# A nanobody against a Chloroflexota heme-binding protein

## The starting design and its site

The starting design was a 119-residue nanobody (VHH), modelled against a patch of loops and helices on a heme-binding protein from Chloroflexota. All structures and binding effects here were computed rather than measured, and may be mistaken.

Target sequence: MYNKPMLSLEQAQSAIAAMIVDYNRDPERKKVDMAVVDDAGNLLAYARMDRCLRPTFAIRKAYTSAVRGVDTLAFSEQLASQNRSIESFGDPQLIAIPGGVVVLQSGSVVGAIGVGGLPSGIDDESIAKAGLEALNL

Starting nanobody: EVQLVESGGGVVQPGGSLRLSCAASGFLFQFYSMSWVRQAPGKGPEWVSWIYYLTGDTFYADSVKGRFTISRDNSKNTLYLQMNSLRPEDTALYYCATMSARPGGFDSSSQGTLVTVSS

Co-folded model of the target and the binder:
């Protein structure tokens, strides 16, 4: 029998609530969506601001952070430093765009958060980090 | 150090063309949506155009639609503004910035590049 730490639905929903609070601090922000996935990249919770109609890749950002074990910004930096294309991983779901953050507990990946929709992916990442802080791990 | 430095301004006759450049350094340019802003003498700043980093979609103020084209080259960390059919009311100091809806963006490191449209 193995004991495996896992994010709960309640934790995922709490992260989304905190991200919505952070998002609303600037009422002129473009619409976003937010995703929380488990360590395998399976969706645990998702929220979309009303009329967020553009492709945002929040789910793919979360997926990438979970399966790669790093934030999507760090993944992008790794690819550049290694002169390696994302296609070399053979996984079409991967995306090397900021806005995904890994959720760690005691050094182990337990899930990830992804945000999309803002004009700069760094701003998406900032919202995702507000969700990470709410998990208090 | 983050830098945004504009060039390509000058004096041109009405109906003429200019191409502005904005050289970026010190940050991951490819992950930022970028904008052009202008400030005419004695006026406040006016947003001109922006380009969405993720899709490359472009957006323009009504006053410049059909005449100006924003573009970028991520391999050169450079933003461009092609200005055609220039009018005297386009006379302004032009500068680039990240498209920002909140703190955390970057503004021009210089005073911009001056465009003067006069007969």
């Amino acid at each position: 029998m193995y004991n495996k730490p896992m994010l709960s639905l309640e934790q995922a929903q709490s992260a989304i609530a905190a991200m919505i609070v952070d998002y609303n601090r600037d009422p002129e922000r473009k619409k976003v969506d937010m995703a929380v996935v488990d360590d395998a990249g399976n969706l645990l919770a998702y929220a979309r601001m009303d009329r967020c109609l553009r492709p945002t890749f929040a789910i793919r950002k979360a997926y990438t952070s979970a399966v790669r074990g790093v934030d999507t910004l760090a993944f992008s930096e790794q690819l550049a430093s290694q002169n390696r294309s994302i296609e070399s991983f053979g996984d079409p779901q991967l995306i090397a765009i900021p806005g995904g953050v890994v959720v760690l507990q005691s050094g182990s990946v337990v899930g990830a958060i992804g945000v999309g929709g803002l004009p700069s992916g760094i701003d998406d990442e900032s919202i995702a980090k507000a969700g990470l802080e709410a998990l208090n791990l | 150090e983050v830098q945004l430095v504009e060039s390509g301004g000058g004096v041109v006759q009405p109906g003429g063309s200019l191409r502005l450049s904005c050289a970026a350094s010190g940050f991951l340019f490819q992950f930022y949506s970028m904008s052009w802003v202008r400030q005419a003498p004695g006026k406040g700043p006016e947003w001109v155009s922006w380009i969405y980093y993720l899709t490359g979609d472009t957006f323009y103020a009504d006053s410049v639609k059909g005449r100006f084209t924003i573009s970028r080259d991520n391999s050169k960390n450079t933003l461009y503004l092609q200005m055609n059919s220039l009018r005297p009311e386009d006379t302004a100091l032009y500068y680039c910035a990240t498209m920002s809806a909140r703190p955390g963006g970057f503004d021009s490191s210089s005073q911009g590049t001056l465009v003067t449209v006069s007969s």

Numbering ran sequentially along each chain, with no antibody scheme applied.

The nanobody sat around target Pro119, Ser120 and Gly121, where a loop entered a helix. In its first binding loop, CDR1, Phe31 and Ser33 hydrogen-bonded to this stretch of backbone, while Tyr32 lay against target Ile122. In CDR2, Trp50 met target Lys30, Tyr52 and Tyr53 touched target Pro119, and Leu54 covered target Phe57 and Ile97. CDR3 placed Met99 on the same proline, with Ala101 and Arg102 beside target Arg29.

Each step mutated the running best, initially this design, and was compared with it.

## Around target Pro119 and Arg29

Step 1 made p.Phe31Ser, and the predicted verdict was reduced binding. Binder Phe31 had rested against target Leu73, Ser76 and Pro98, its backbone hydrogen-bonded to that of Gly121. The variant could not be placed confidently. Serine can make the same backbone bond, so the likelier cost was the ring that had covered a largely nonpolar patch.

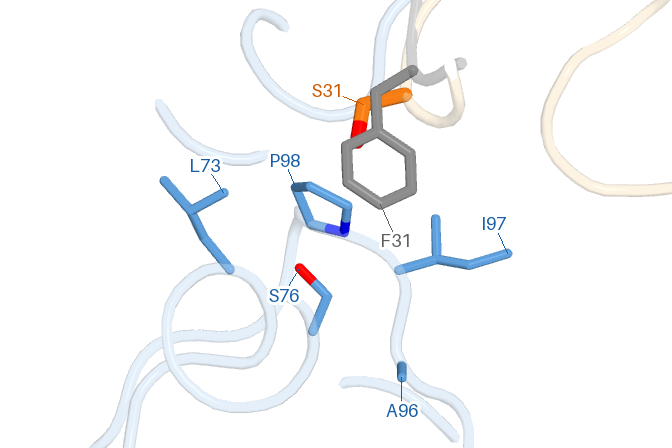
Binder p.Phe31Ser, with the old side chain in gray, the new one in orange, and target residues including Leu73, Ser76 and Pro98 in blue. In every panel, a dashed line is a polar contact in that particular model; the text counts only contacts that most of the models share.

Step 2 combined p.Ser33Val and p.Tyr52Ala, and there was reason to expect weaker binding. Binder Ser33 had hydrogen-bonded to the backbone of target Pro119, while Tyr52 had leaned on target Arg54 and Pro119. No reliable pose emerged. Valine lacks serine's hydroxyl and alanine lacks tyrosine's ring, but the two losses could not be weighed separately.

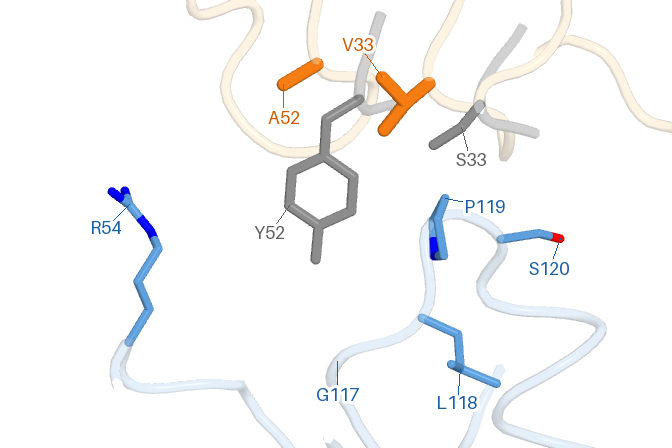
Binder p.Ser33Val and p.Tyr52Ala with target Arg54, Pro119 and Ser120.

When step 3 introduced p.Arg102Ile, the prediction was looser binding. Binder Arg102 had sat near target Arg29, so removing its positive charge might have eased a repulsion. Instead the nanobody's placement became uncertain, a result the starting contacts did not explain.

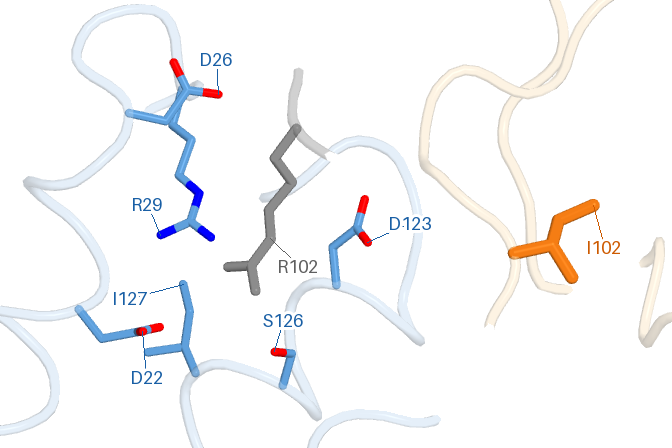
Binder p.Arg102Ile, laid onto the earlier pose, with target Asp26, Arg29 and Asp123.

In step 4, the p.Met99Phe variant's modelled grip was looser than before. Binder Met99 had lain against target Pro119, and the variant found no convincing fit. Both side chains are hydrophobic, which suggested a problem of shape: methionine can bend around a neighbor where a rigid ring cannot.

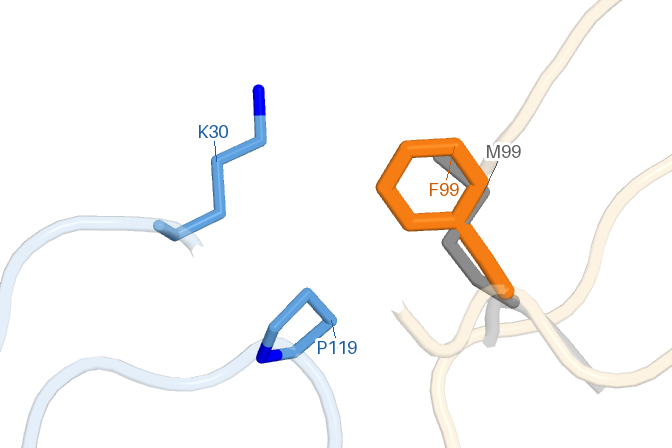
Binder p.Met99Phe with target Lys30 and Pro119.

The computed verdict on step 5, p.Tyr32Gly with p.Arg102Ile, was reduced binding. Binder Tyr32 had covered target Ile122, and glycine removed that ring while probably loosening the loop. The pose was unresolved. Since the isoleucine mutation had already fared worse alone, the glycine's share remained unknown.

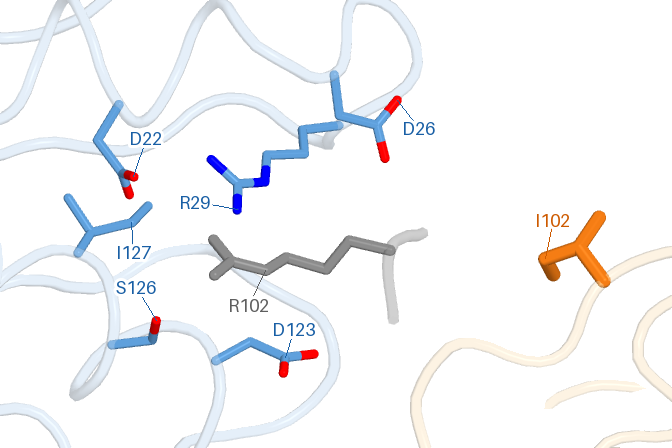
Binder p.Arg102Ile, overlaid on the earlier pose, near target Asp26, Arg29 and Asp123.

Step 6 paired p.Phe59Ile with p.Arg102Tyr and was expected to weaken binding. Binder Phe59 had only grazed target Arg54, and Arg102 had neighbored target Arg29. No dependable new contacts could be read. Removing the like charge again brought no evident benefit, although either mutation could have caused the decline.

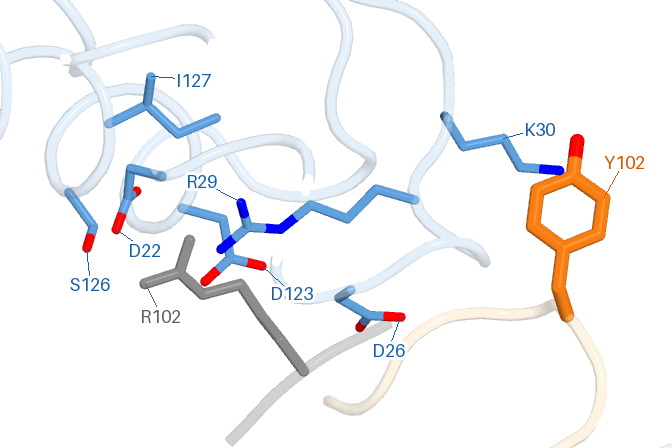
Binder p.Arg102Tyr, laid onto the earlier pose, with target Asp26, Arg29 and Lys30.

Introducing p.Tyr32Ser and p.Ala101Trp in step 7 gave looser predicted binding. Binder Tyr32 had touched target Ile122 and Ala101 had touched target Arg29, but the variant had no well-defined position. Serine may have left the isoleucine uncovered, tryptophan may have crowded the arginine, or both.

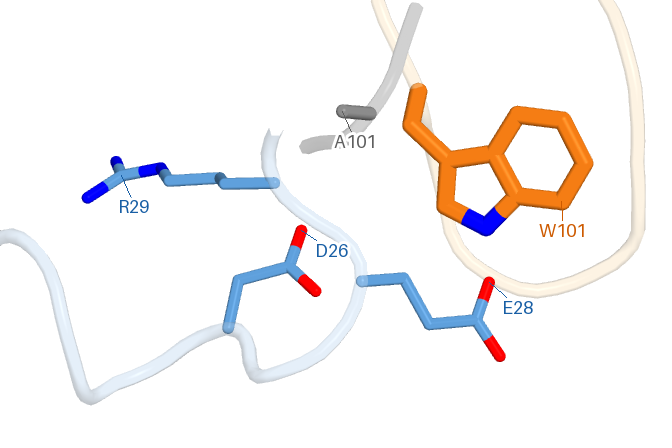
Binder p.Ala101Trp, superposed on the earlier pose, with target Asp26, Glu28 and Arg29.

In step 8, the p.Ser33Tyr variant's computed hold was looser than the running best's. Binder Ser33 had nestled against target Pro119, bonding to its backbone through both main chain and hydroxyl. The variant yielded no trustworthy pose. Tyrosine carries its hydroxyl at the far end of a ring, probably too much bulk for so close an approach.

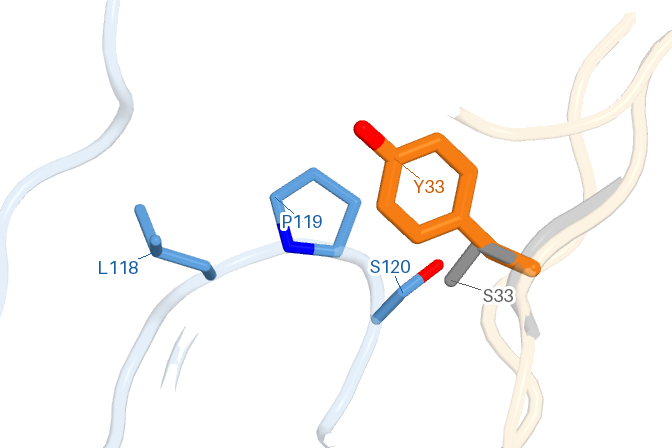
Binder p.Ser33Tyr, laid onto the earlier pose, with target Leu118, Pro119 and Ser120.

## The nonpolar contacts and their neighbors

Step 9 made p.Leu54Ile, and the predicted verdict was improved binding. Binder Ile54 covered target Phe57 and Ile97, as leucine had. The gains appeared in CDR3, where Ala101 formed a backbone hydrogen bond with target Lys30, and Arg102 made a salt bridge to target Asp26 and touched Glu28. Isoleucine branches closer to the backbone and may have subtly reseated the nanobody, though its own contacts did not explain the distant changes. This variant became the running best.

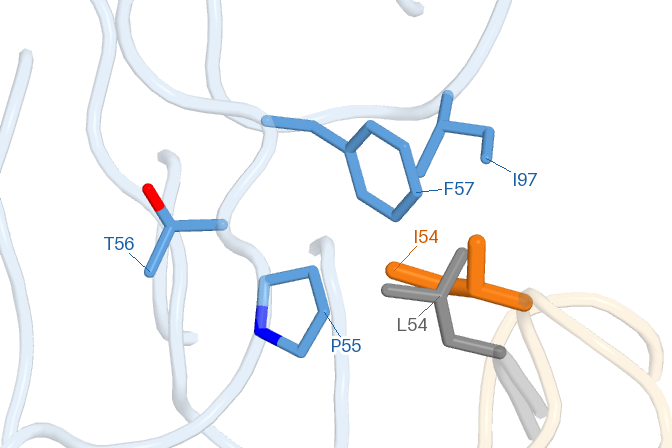
Binder p.Leu54Ile with target Phe57 and Ile97.

Step 10 added p.Phe31Tyr and p.Met99Asp, and there was reason to expect much weaker binding. Binder Phe31 had lain on target Leu73 and Pro98, and Met99 on target Pro119. The variant could not be positioned reliably. Both mutations brought polar groups to nonpolar contacts. Burying aspartate's charge was a plausible cost, but it was not tested alone.

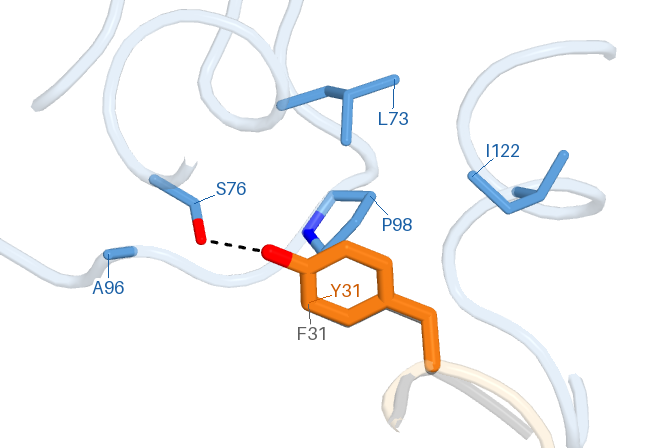
Binder p.Phe31Tyr with target Leu73, Ser76 and Pro98.

When step 11 introduced p.Tyr32Phe, modelled binding became far looser. Binder Tyr32 had pressed against target Ser120 and Ile122, and the pose became doubtful although the ring was retained. The hydroxyl therefore seemed important, but it had shown no hydrogen bond to the target, so the contacts left the loss unexplained.

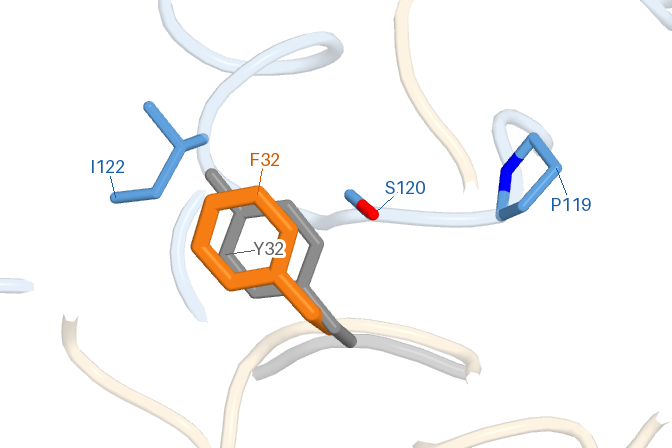
Binder p.Tyr32Phe with target Pro119, Ser120 and Ile122.

Step 12 repeated p.Met99Phe, now alongside Ile54, and the predicted grip was much looser than before. Binder Met99 had still rested on target Pro119, and phenylalanine again left the complex ill-defined. A loss in both backgrounds supported the inference that this spot suited a slender, flexible side chain.

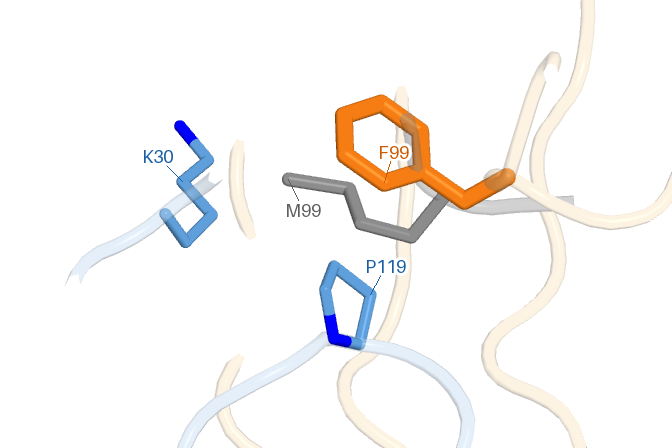
Binder p.Met99Phe beside target Lys30 and Pro119.

The computed verdict on step 13, p.Tyr53Arg with p.Pro103Gly, was sharply reduced binding. Binder Tyr53 had contacted target Ile97, Pro119 and Ser120 and hydrogen-bonded to the backbone of Gly121. Binder Pro103 had touched target Lys30. No credible pose remained. Arginine may have matched the tyrosine's niche poorly, and glycine may have slackened CDR3, but the effects were inseparable.

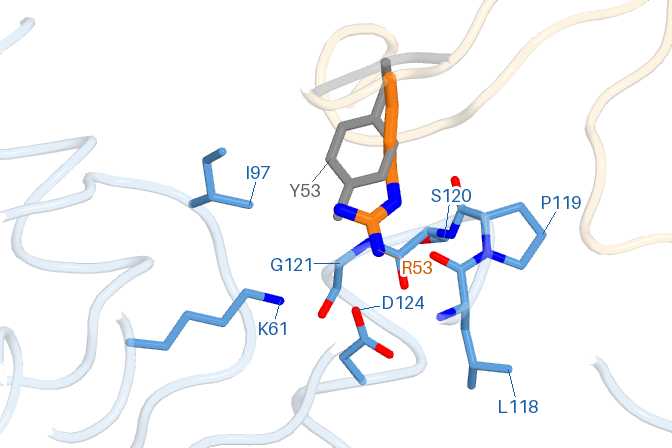
Binder p.Tyr53Arg, overlaid on the earlier pose, with target Ile97, Pro119, Ser120 and Gly121.

## The charged edge facing CDR3

Step 14 made p.Arg102Ser, which was expected to weaken binding greatly. In the running best, binder Arg102 had paired with target Asp26 and lain along Glu28. The variant had no clear placement. Serine is short and neutral, so it presumably could replace neither the reach nor the charge.

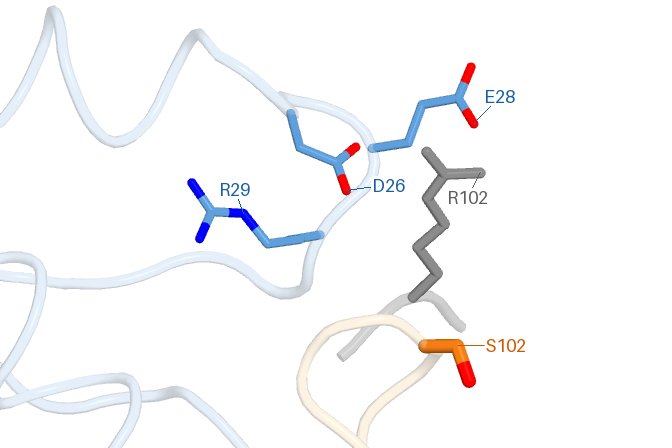
Binder p.Arg102Ser, laid onto the earlier pose, with target Asp26, Glu28 and Arg29.

Introducing p.Tyr52Asp and p.Ala101Asn in step 15 gave much tighter predicted binding. Binder Tyr52 had leaned on target Arg54, whereas Asp52 made no consistent target contact. Binder Asn101 kept alanine's contact with target Arg29 and its backbone bond with Lys30, and added a hydrogen bond to target Asp123. Binder Ser100 also gained a backbone hydrogen bond to target Lys30.

The small amide plausibly helped by tying CDR3 to the target's helix as well as its loop, but neither mutation was isolated, so the credit belonged to the pair. Both joined Ile54 in the running best.

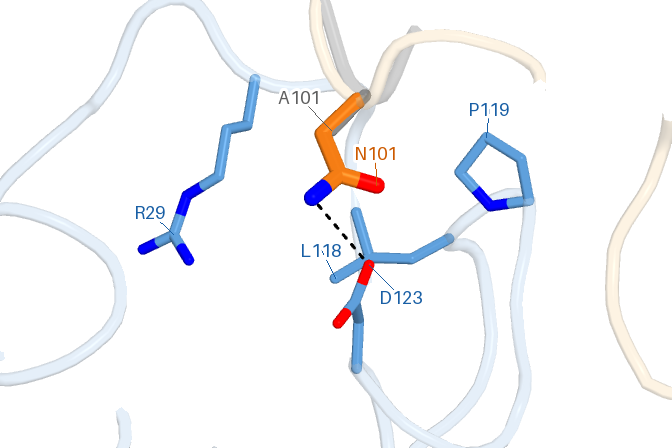
Binder p.Ala101Asn with target Arg29, Pro119 and Asp123.

In step 16, the p.Arg102Asn variant's modelled grip was looser than before. The salt bridge to target Asp26 and the contact with Glu28 disappeared, and binder Asn102 merely brushed target Arg29. Binder Ser100 and Pro103 also let go of target Lys30, suggesting that the arginine had helped hold neighboring parts of CDR3 in place.

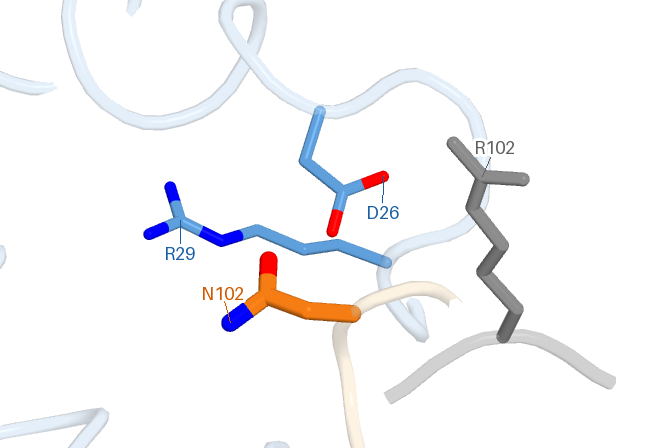
Binder p.Arg102Asn, with the old binder laid onto the new pose, near target Asp26 and Arg29.

## The target backbone from Pro119 to Gly121

Step 17 combined p.Phe31Leu and p.Ser33Asp, and the predicted verdict was greatly reduced binding. Binder Phe31 had covered target Leu73 and Pro98, while Ser33 had bonded to the backbone of target Pro119. The variant's pose was unreliable. Leucine offered less surface, and aspartate could not donate serine's side-chain hydrogen bond. Either might have unsettled CDR1.

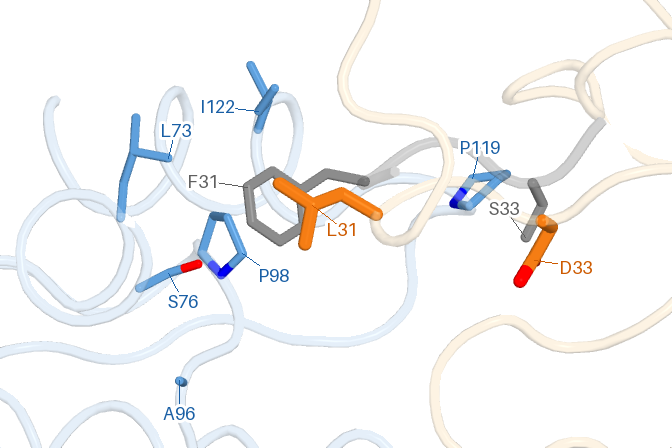
Binder p.Phe31Leu and p.Ser33Asp with target Leu73, Pro98 and Pro119.

Step 18 paired p.Tyr53Trp with p.Met99Glu, and there was reason to expect far weaker binding. Binder Tyr53 and Met99 had both touched target Pro119, with the tyrosine also bonding to target Gly121. No convincing complex emerged. Tryptophan added bulk and removed the hydroxyl, while glutamate brought charge to a nonpolar contact, so both were plausible causes.

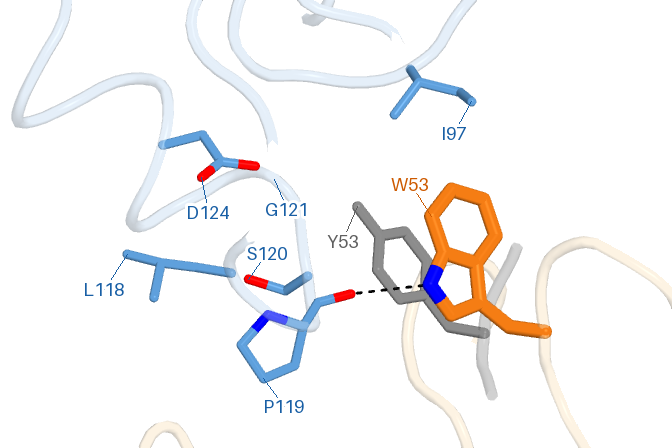
Binder p.Tyr53Trp with target Ile97, Pro119, Ser120 and Gly121.

## The whole interface

The best design overall came from step 15 and carried p.Tyr52Asp, p.Leu54Ile and p.Ala101Asn. Its predicted binding was far better than the starting design's, and its interface was modelled with confidence.

Final nanobody: EVQLVESGGGVVQPGGSLRLSCAASGFLFQFYSMSWVRQAPGKGPEWVSWIDYITGDTFYADSVKGRFTISRDNSKNTLYLQMNSLRPEDTALYYCATMSNRPGGFDSSSQGTLVTVSS

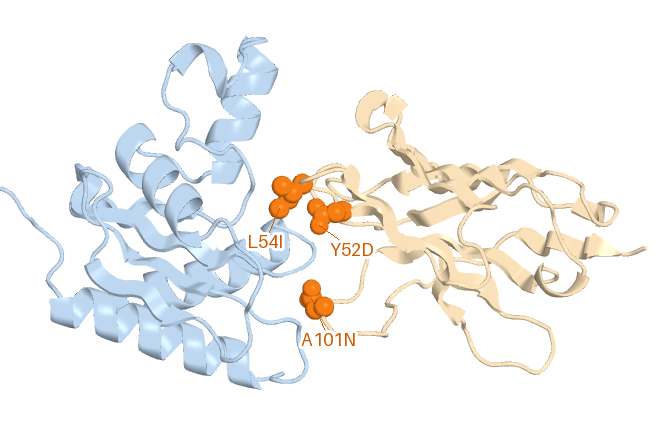
The whole final complex, with the target in pale blue, the binder in pale orange and the side chains that differ from the start as orange spheres.

The predictions favored a binder that enclosed target Pro119 and hydrogen-bonded to the backbone there and at Gly121. That meant a small hydroxyl side chain at binder position 33, tyrosine at 53 and flexible methionine at 99. Around this center, they favored binder Phe31 on target Leu73 and Pro98, binder Tyr32 with its hydroxyl intact against target Ser120 and Ile122, and isoleucine over leucine at binder position 54, against target Phe57 and Ile97.

At the charged edge, they favored a long, positive side chain at binder position 102, where arginine reached target Asp26. They also favored binder Asn101, which bonded to target Asp123, in combination with Asp52.

The changes to avoid, on the evidence of single mutations, were shrinking binder Phe31 to serine, removing the hydroxyl of Tyr32, placing a ring at 33 or 99, and trading Arg102 for a neutral residue, even when it appeared to face a like charge. Acidic side chains at binder positions 33 and 99 also looked unfavorable in the predictions, though they were tried only alongside other mutations.